Designing a helical minibinder against a DNA ligase D phosphoesterase domain

The target is the DNA ligase D 3'-phosphoesterase domain-containing protein from Alphaproteobacteria.

Target sequence: MGLIYSVQKHAARRLHYDLRLELGGVLRSWAITRGPSLVAGEKRLAVEVPDHGLDYAGYEGVIGAGQYGAGVVLLWDRGTWEPEGDAAAALAAGSLGFILAGEKLTGRWHLRRMKPRSRERRPSWLLIKSEDAAARPPGAPDILEEQPRSVLTGRSVEDIAAAAP

Starting binder, the first parent: QNKEKREELLEEMEELVAEMQIKMEVEMEEMYKMYKKSKGSGDYEDIKKYFKEVMEEFEEEFEDMFKAMTQFFNEMEKEEKQ

Every structure and every binding outcome described here is computed by a structure prediction model; none has been measured in the laboratory.

Is the design carrying A18L and E25R a stronger or weaker binder than the parent? Weaker, by a wide margin, the model predicts, so neither mutation is kept. Both residues sit on the binder's helix 1. In the parent, Ala18 rests against the target's Arg14 and Thr33, while Glu25 only grazes Arg13 and Tyr68. The mutant complex is not placed with confidence, so its new contacts can't be read. Leucine's extra bulk in a snug spot may be part of the trouble.

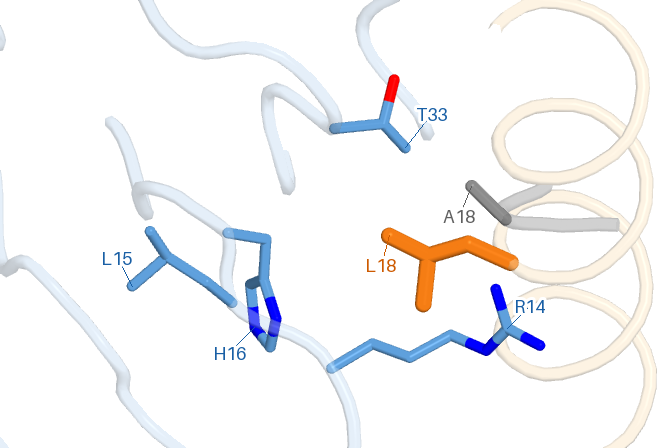
A18L beside the target's Arg14 and Thr33, with the old side chain in gray, the new one in orange and the target's residues in blue. Each close-up shows one of several predicted models, with close polar atoms joined by dashes; the text follows the consensus of the predictions, so the two can differ.

Say whether E19A together with V26L raises binding. It doesn't; predicted binding falls sharply, and the parent stands. On helix 1, Glu19 lies along the target's Leu45 and Val47 and hydrogen-bonds to Ser124. Ala19 keeps only faint contact with Thr33 and Leu45, probably because its side chain is too short and has no polar group. Leu26 still covers Val49 and Pro50, but exchanges Tyr68 for Arg122. Farther off, the salt bridge from the binder's Glu57 to Arg121 disappears. The two changes can't be separated here.

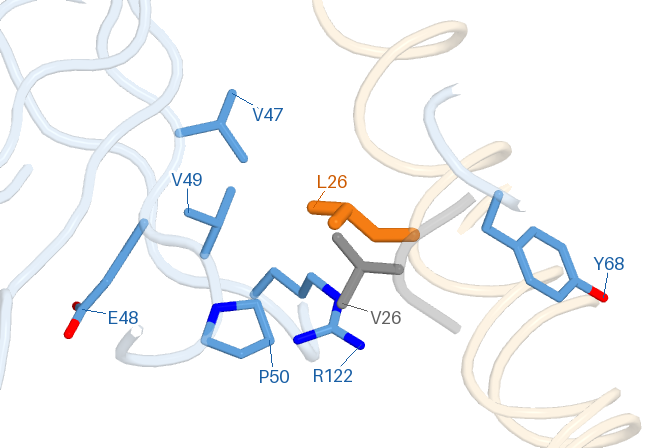
V26L beside the target's Val49, Pro50, Tyr68 and Arg122.

Would you be so kind as to tell me whether the design with Q21S and V54E binds the target more tightly or more loosely than the parent does? Much more loosely, according to the prediction, and the parent is unchanged. Gln21, on helix 1, hydrogen-bonds to the target's Arg14; Ser21 hardly reaches it, plausibly because serine is shorter. Glu54, on helix 2, gains a salt bridge with Arg122 where Val54 had little contact. Yet the binder's Glu27 loses its salt bridge with Arg121, so one new charge pair does not guarantee a better interface.

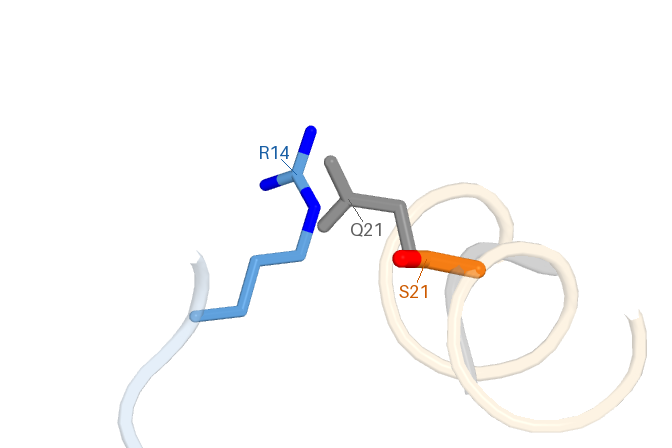
Q21S beside the target's Arg14.

Is the design with E53D and E61M a stronger or weaker binder than the parent? Stronger, the model predicts, and both mutations carry forward into a new parent. Both positions are on helix 2, and both keep their neighbors: residue 53 stays against the target's Arg121, and residue 61 against Arg117. Elsewhere, the binder's Glu19 gains a salt bridge with Arg117, and Lys23 a hydrogen bond to the backbone of Arg122. Perhaps uncharged Met61 leaves Arg117 freer to pair with Glu19, but the run doesn't show which mutation helps.

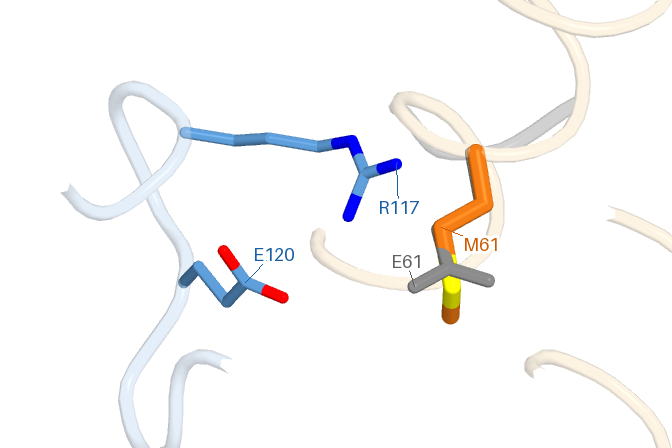
E61M beside the target's Arg117 and Glu120.

Say whether E19A and V26L raise binding in this new parent. They don't; they are predicted to lower it greatly, and neither is kept. Glu19 now has more to lose, since it pairs with the target's Arg117 as well as touching Leu45 and bonding to Ser124. Alanine can do neither polar job, a likely contributor. Val26 again starts out against Val49, Pro50 and Tyr68. The model settles on no reliable arrangement for the mutant, so what replaces these contacts is unknown.

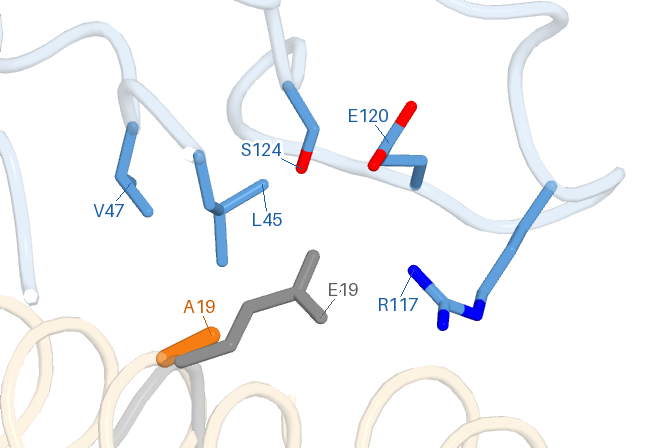
E19A beside the target's Leu45, Val47, Arg117, Glu120 and Ser124.

Would you be so kind as to tell me whether the design with E14S and E25R binds more tightly or more loosely than the parent? Far more loosely, by prediction, so the parent remains. On helix 1, the binder's Glu14 forms a salt bridge with the target's Arg14. Ser14 has no charge to offer and makes only slight contact. Arg25 does settle against Tyr68, and the binder's Glu15 gains a salt bridge with Arg34. Against that, Glu15 leaves Leu45 and Glu57 loses its salt bridge with Arg121.

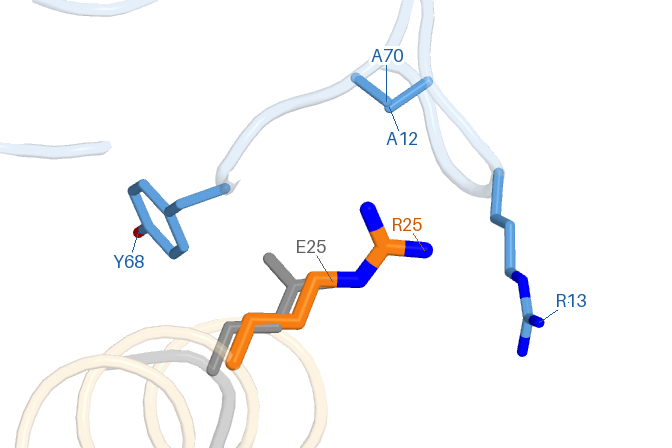
E25R beside the target's Arg13 and Tyr68.

Is the design with A18Q and V54W a stronger or weaker binder than the parent? Weaker, and the predicted drop is large; neither mutation is retained. Ala18 on helix 1 nestles against the target's Thr33, and Val54 on helix 2 just brushes Arg121. Both replacements are much bigger, which may be hard to fit between the two proteins. With the mutant's position left uncertain, no contact can confirm that.

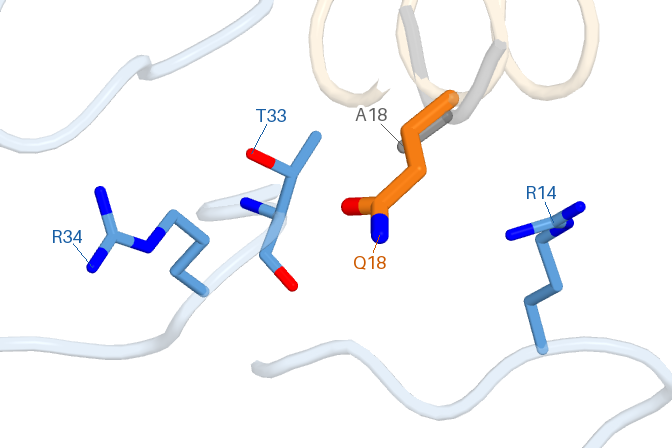
A18Q beside the target's Arg14, Thr33 and Arg34.

Say whether V26D with E57V raises binding. It doesn't; the model expects a large loss, and the parent holds. Val26 on helix 1 lies against the target's Val49, Pro50 and Tyr68, while Glu57 on helix 2 makes a salt bridge with Arg121 and a hydrogen bond to its backbone. The pair puts a charge where a greasy side chain was, and a greasy side chain where a charge was, a plausible reason for the loss. The predicted complex is too uncertain to show more.

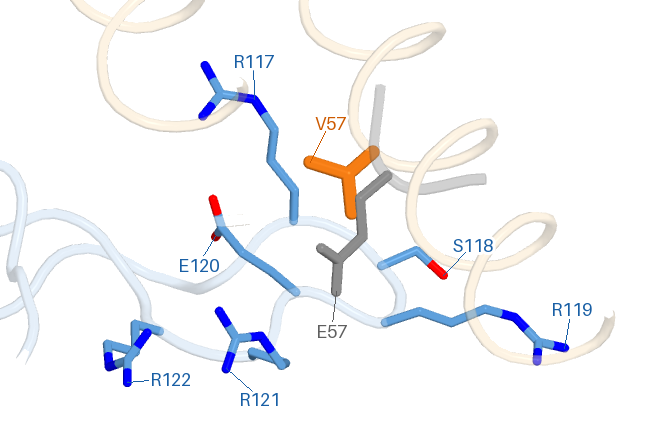
E57V beside the target's Glu120, Arg121 and neighboring residues.

Would you be so kind as to tell me whether the design with E14R and E27K binds more tightly or more loosely than the parent? Much more loosely, in the model's estimate, and the parent stays. In the parent, the binder's Glu14 pairs with the target's Arg14, and its Glu27 with Arg121. Both mutations turn an acid into a base facing an arginine, so repulsion probably contributes. The binder's new Arg14 makes only slight contact, and Lys27 none that lasts. New salt bridges from Glu11 to Arg34 and from Asp53 to Arg121 don't rescue the design.

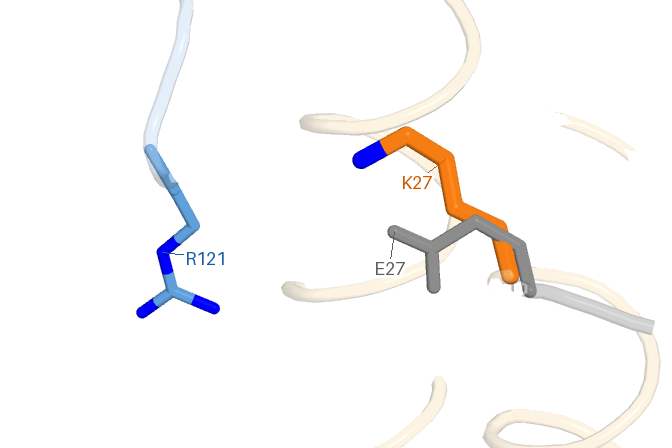
E27K beside the target's Arg121.

Is the design with E15A and E19K a stronger or weaker binder than the parent? Weaker, by a large predicted margin, so nothing is carried forward. Glu15 hydrogen-bonds to the target's Thr33 and covers Arg34 and Leu45; Ala15 scarcely meets Leu45. Lys19 still lies on Leu45 and Val47, but gives up Glu19's salt bridge with Arg117 and its hydrogen bond to Ser124. Losing acidic groups from an arginine-rich surface is a reasonable partial explanation.

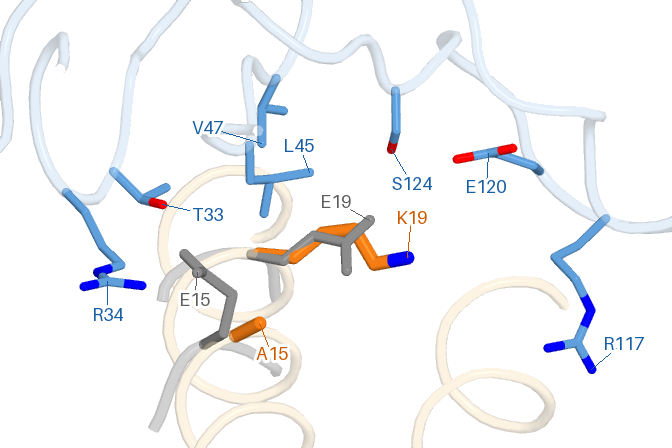
E19K and E15A beside the target's Thr33, Arg34, Leu45, Val47, Arg117, Glu120 and Ser124.

Say whether A18S plus E27K raises binding. It doesn't; predicted binding drops heavily, and the parent is kept. Ser18 looks acceptable locally, staying against the target's Thr33 and adding a hydrogen bond to Arg14. Lys27 instead loses the salt bridge that Glu27 makes with Arg121, as expected when like charges meet. The binder's Tyr50 also moves off Arg121. The contacts point toward Lys27 as the heavier burden, though the pair doesn't prove it.

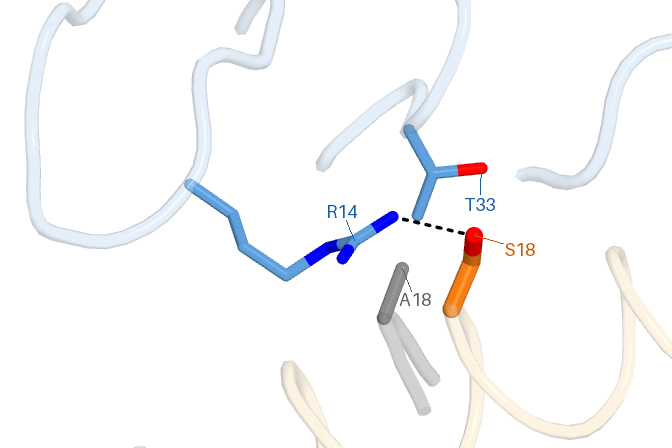
A18S beside the target's Arg14 and Thr33.

Would you be so kind as to tell me whether the design with Q21Y and E57D binds more tightly or more loosely than the parent? Neither; it is predicted to bind about as well, and the parent is retained. Tyr21 lies firmly against the target's Arg13 and Arg14, which Gln21 only grazes. Asp57 keeps its hydrogen bond to the backbone of Arg121 but loses the salt bridge, perhaps because its side chain is shorter. A gain at one site may offset a loss at the other.

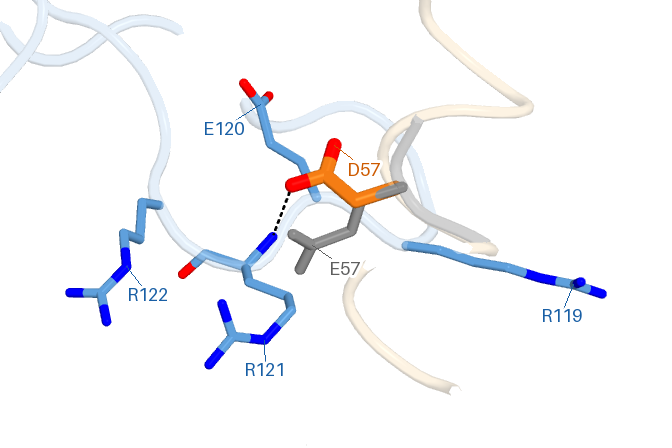
E57D beside the target's Arg119, Glu120, Arg121 and Arg122.

Is the design with E15Q and A18T a stronger or weaker binder than the parent? Weaker, and by a lot, in the prediction; the parent is unchanged. Gln15 preserves the hydrogen bond to the target's Thr33 and the contacts with Arg34 and Leu45, while Thr18 touches Arg14 as well as Thr33. What goes missing is Glu57's salt bridge with Arg121, some distance away. Gln15 also lacks a negative charge near Arg34, but these contacts don't really account for so large a fall.

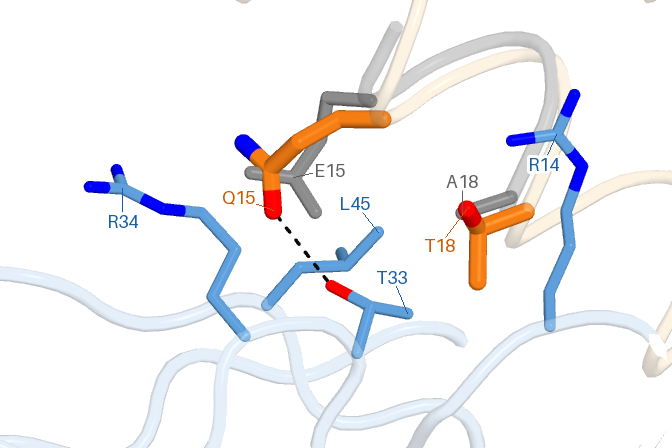
E15Q and A18T beside the target's Arg14, Thr33, Arg34 and Leu45.

Say whether E12Q with V26L raises binding. It doesn't; it is predicted to lower it, though not drastically, and the parent stands. Residue 12 on helix 1 has no lasting contact with the target before or after. Leu26 keeps all of Val26's neighbors, Val49, Pro50 and Tyr68, and adds Arg122, while the binder's Tyr50 gains a hydrogen bond to Arg121. On contacts alone this should not be worse, so the cause stays open.

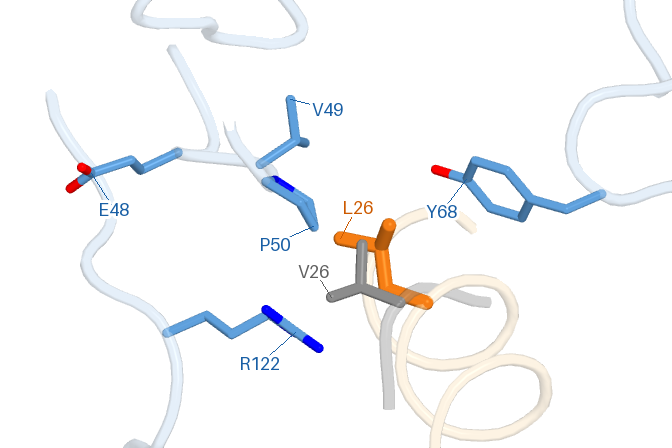
V26L beside the target's Val49, Pro50, Tyr68 and Arg122, in the design that also carries E12Q.

Would you be so kind as to tell me whether the design with E15V and M61D binds more tightly or more loosely than the parent? Far more loosely, the model predicts, and neither mutation is kept. Glu15 bonds to the target's Thr33 and lies by Arg34 and Leu45; valine can't supply that polar contact, which may matter. Met61 on helix 2 rests on Arg117, where an aspartate might seem welcome. The mutant complex isn't confidently positioned, so the contacts can't apportion blame.

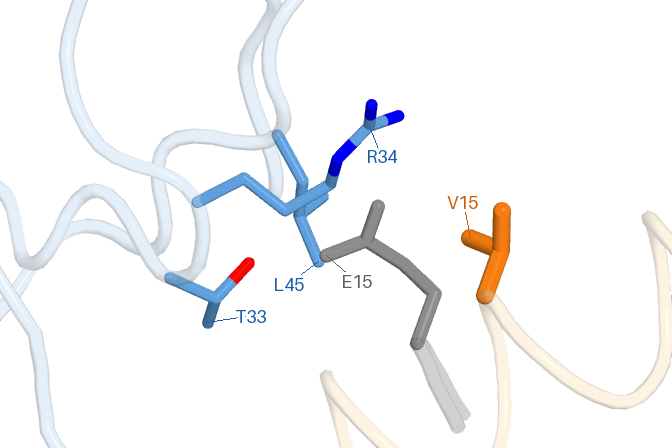
E15V beside the target's Thr33, Arg34 and Leu45.

Is the design with L16V and E29D a stronger or weaker binder than the parent? Weaker, by a plain but not huge predicted margin, so the parent remains. On helix 1, Leu16 lightly touches the target's Arg117, and the smaller Val16 loses even that. Asp29, at the far end of the helix, sits more fully against Tyr68 than Glu29 did. The small loss at 16 may contribute, but the contacts don't settle it.

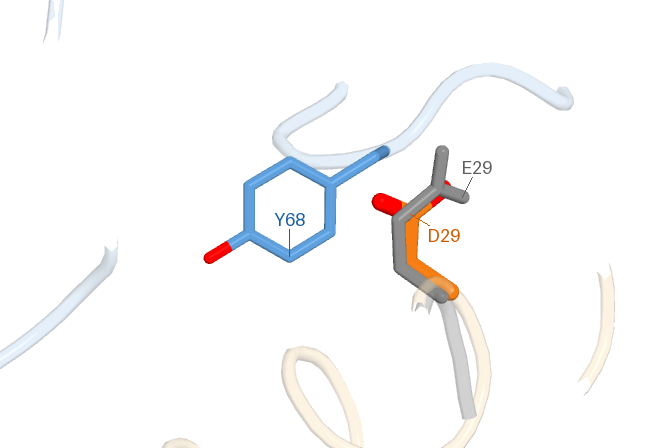
E29D beside the target's Tyr68.

Say whether E11D and E15D raise binding. They do, by prediction, and both join the parent. Near the start of helix 1, Glu11 had no steady partner; Asp11 forms a salt bridge with the target's Arg34, and its backbone hydrogen-bonds there too. Asp15 gives up Thr33 and Leu45 for a salt bridge with Arg34, which the binder's Glu14 also joins. Several acids around one arginine are a likely source of the gain, though the two mutations aren't separated.

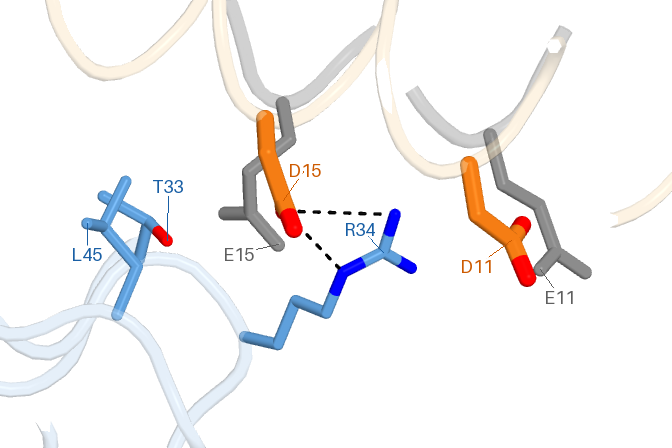
E15D and E11D beside the target's Thr33, Arg34 and Leu45.

The best design overall therefore carries E11D, E15D, E53D and E61M, and is predicted to bind better than the starting one.

Final binder: QNKEKREELLDEMEDLVAEMQIKMEVEMEEMYKMYKKSKGSGDYEDIKKYFKDVMEEFEEMFEDMFKAMTQFFNEMEKEEKQ

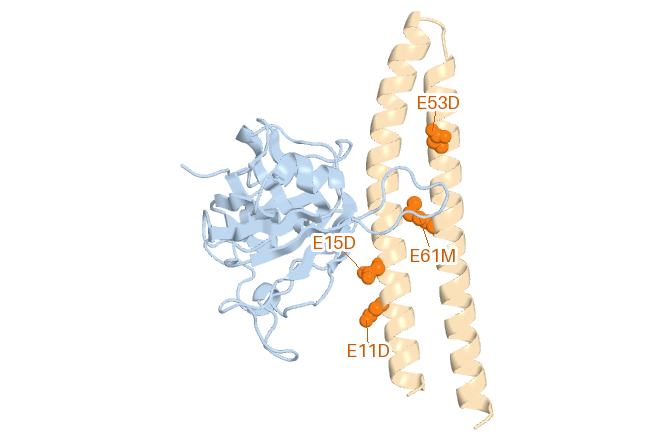
The whole final complex, with the target in pale blue, the binder in pale orange and the side chains that differ from the start as orange spheres.

What does this target want from a binder? The predictions favor acidic side chains facing its many arginines: 11, 14 and 15 near Arg34, 19 and 64 near Arg117, and 27 and 57 near Arg121. Reversing the charge at 14, 19 or 27 always accompanies a large loss. At 15, aspartate appears in an improved design, while alanine, glutamine and valine appear only in much weaker ones. Position 57 seems to tolerate aspartate, at least alongside Q21Y.

Between the charges, the model favors a small alanine at 18, since every larger replacement comes with a large drop, and valine at 26 against Val49 and Pro50, since neither leucine nor aspartate does well there. Methionine at 61 suits Arg117 in the improved designs. It seems wise to avoid arginine at 25, and to avoid trading a working salt bridge for a new contact elsewhere. Because the mutations always come in pairs, these remain leanings rather than rules.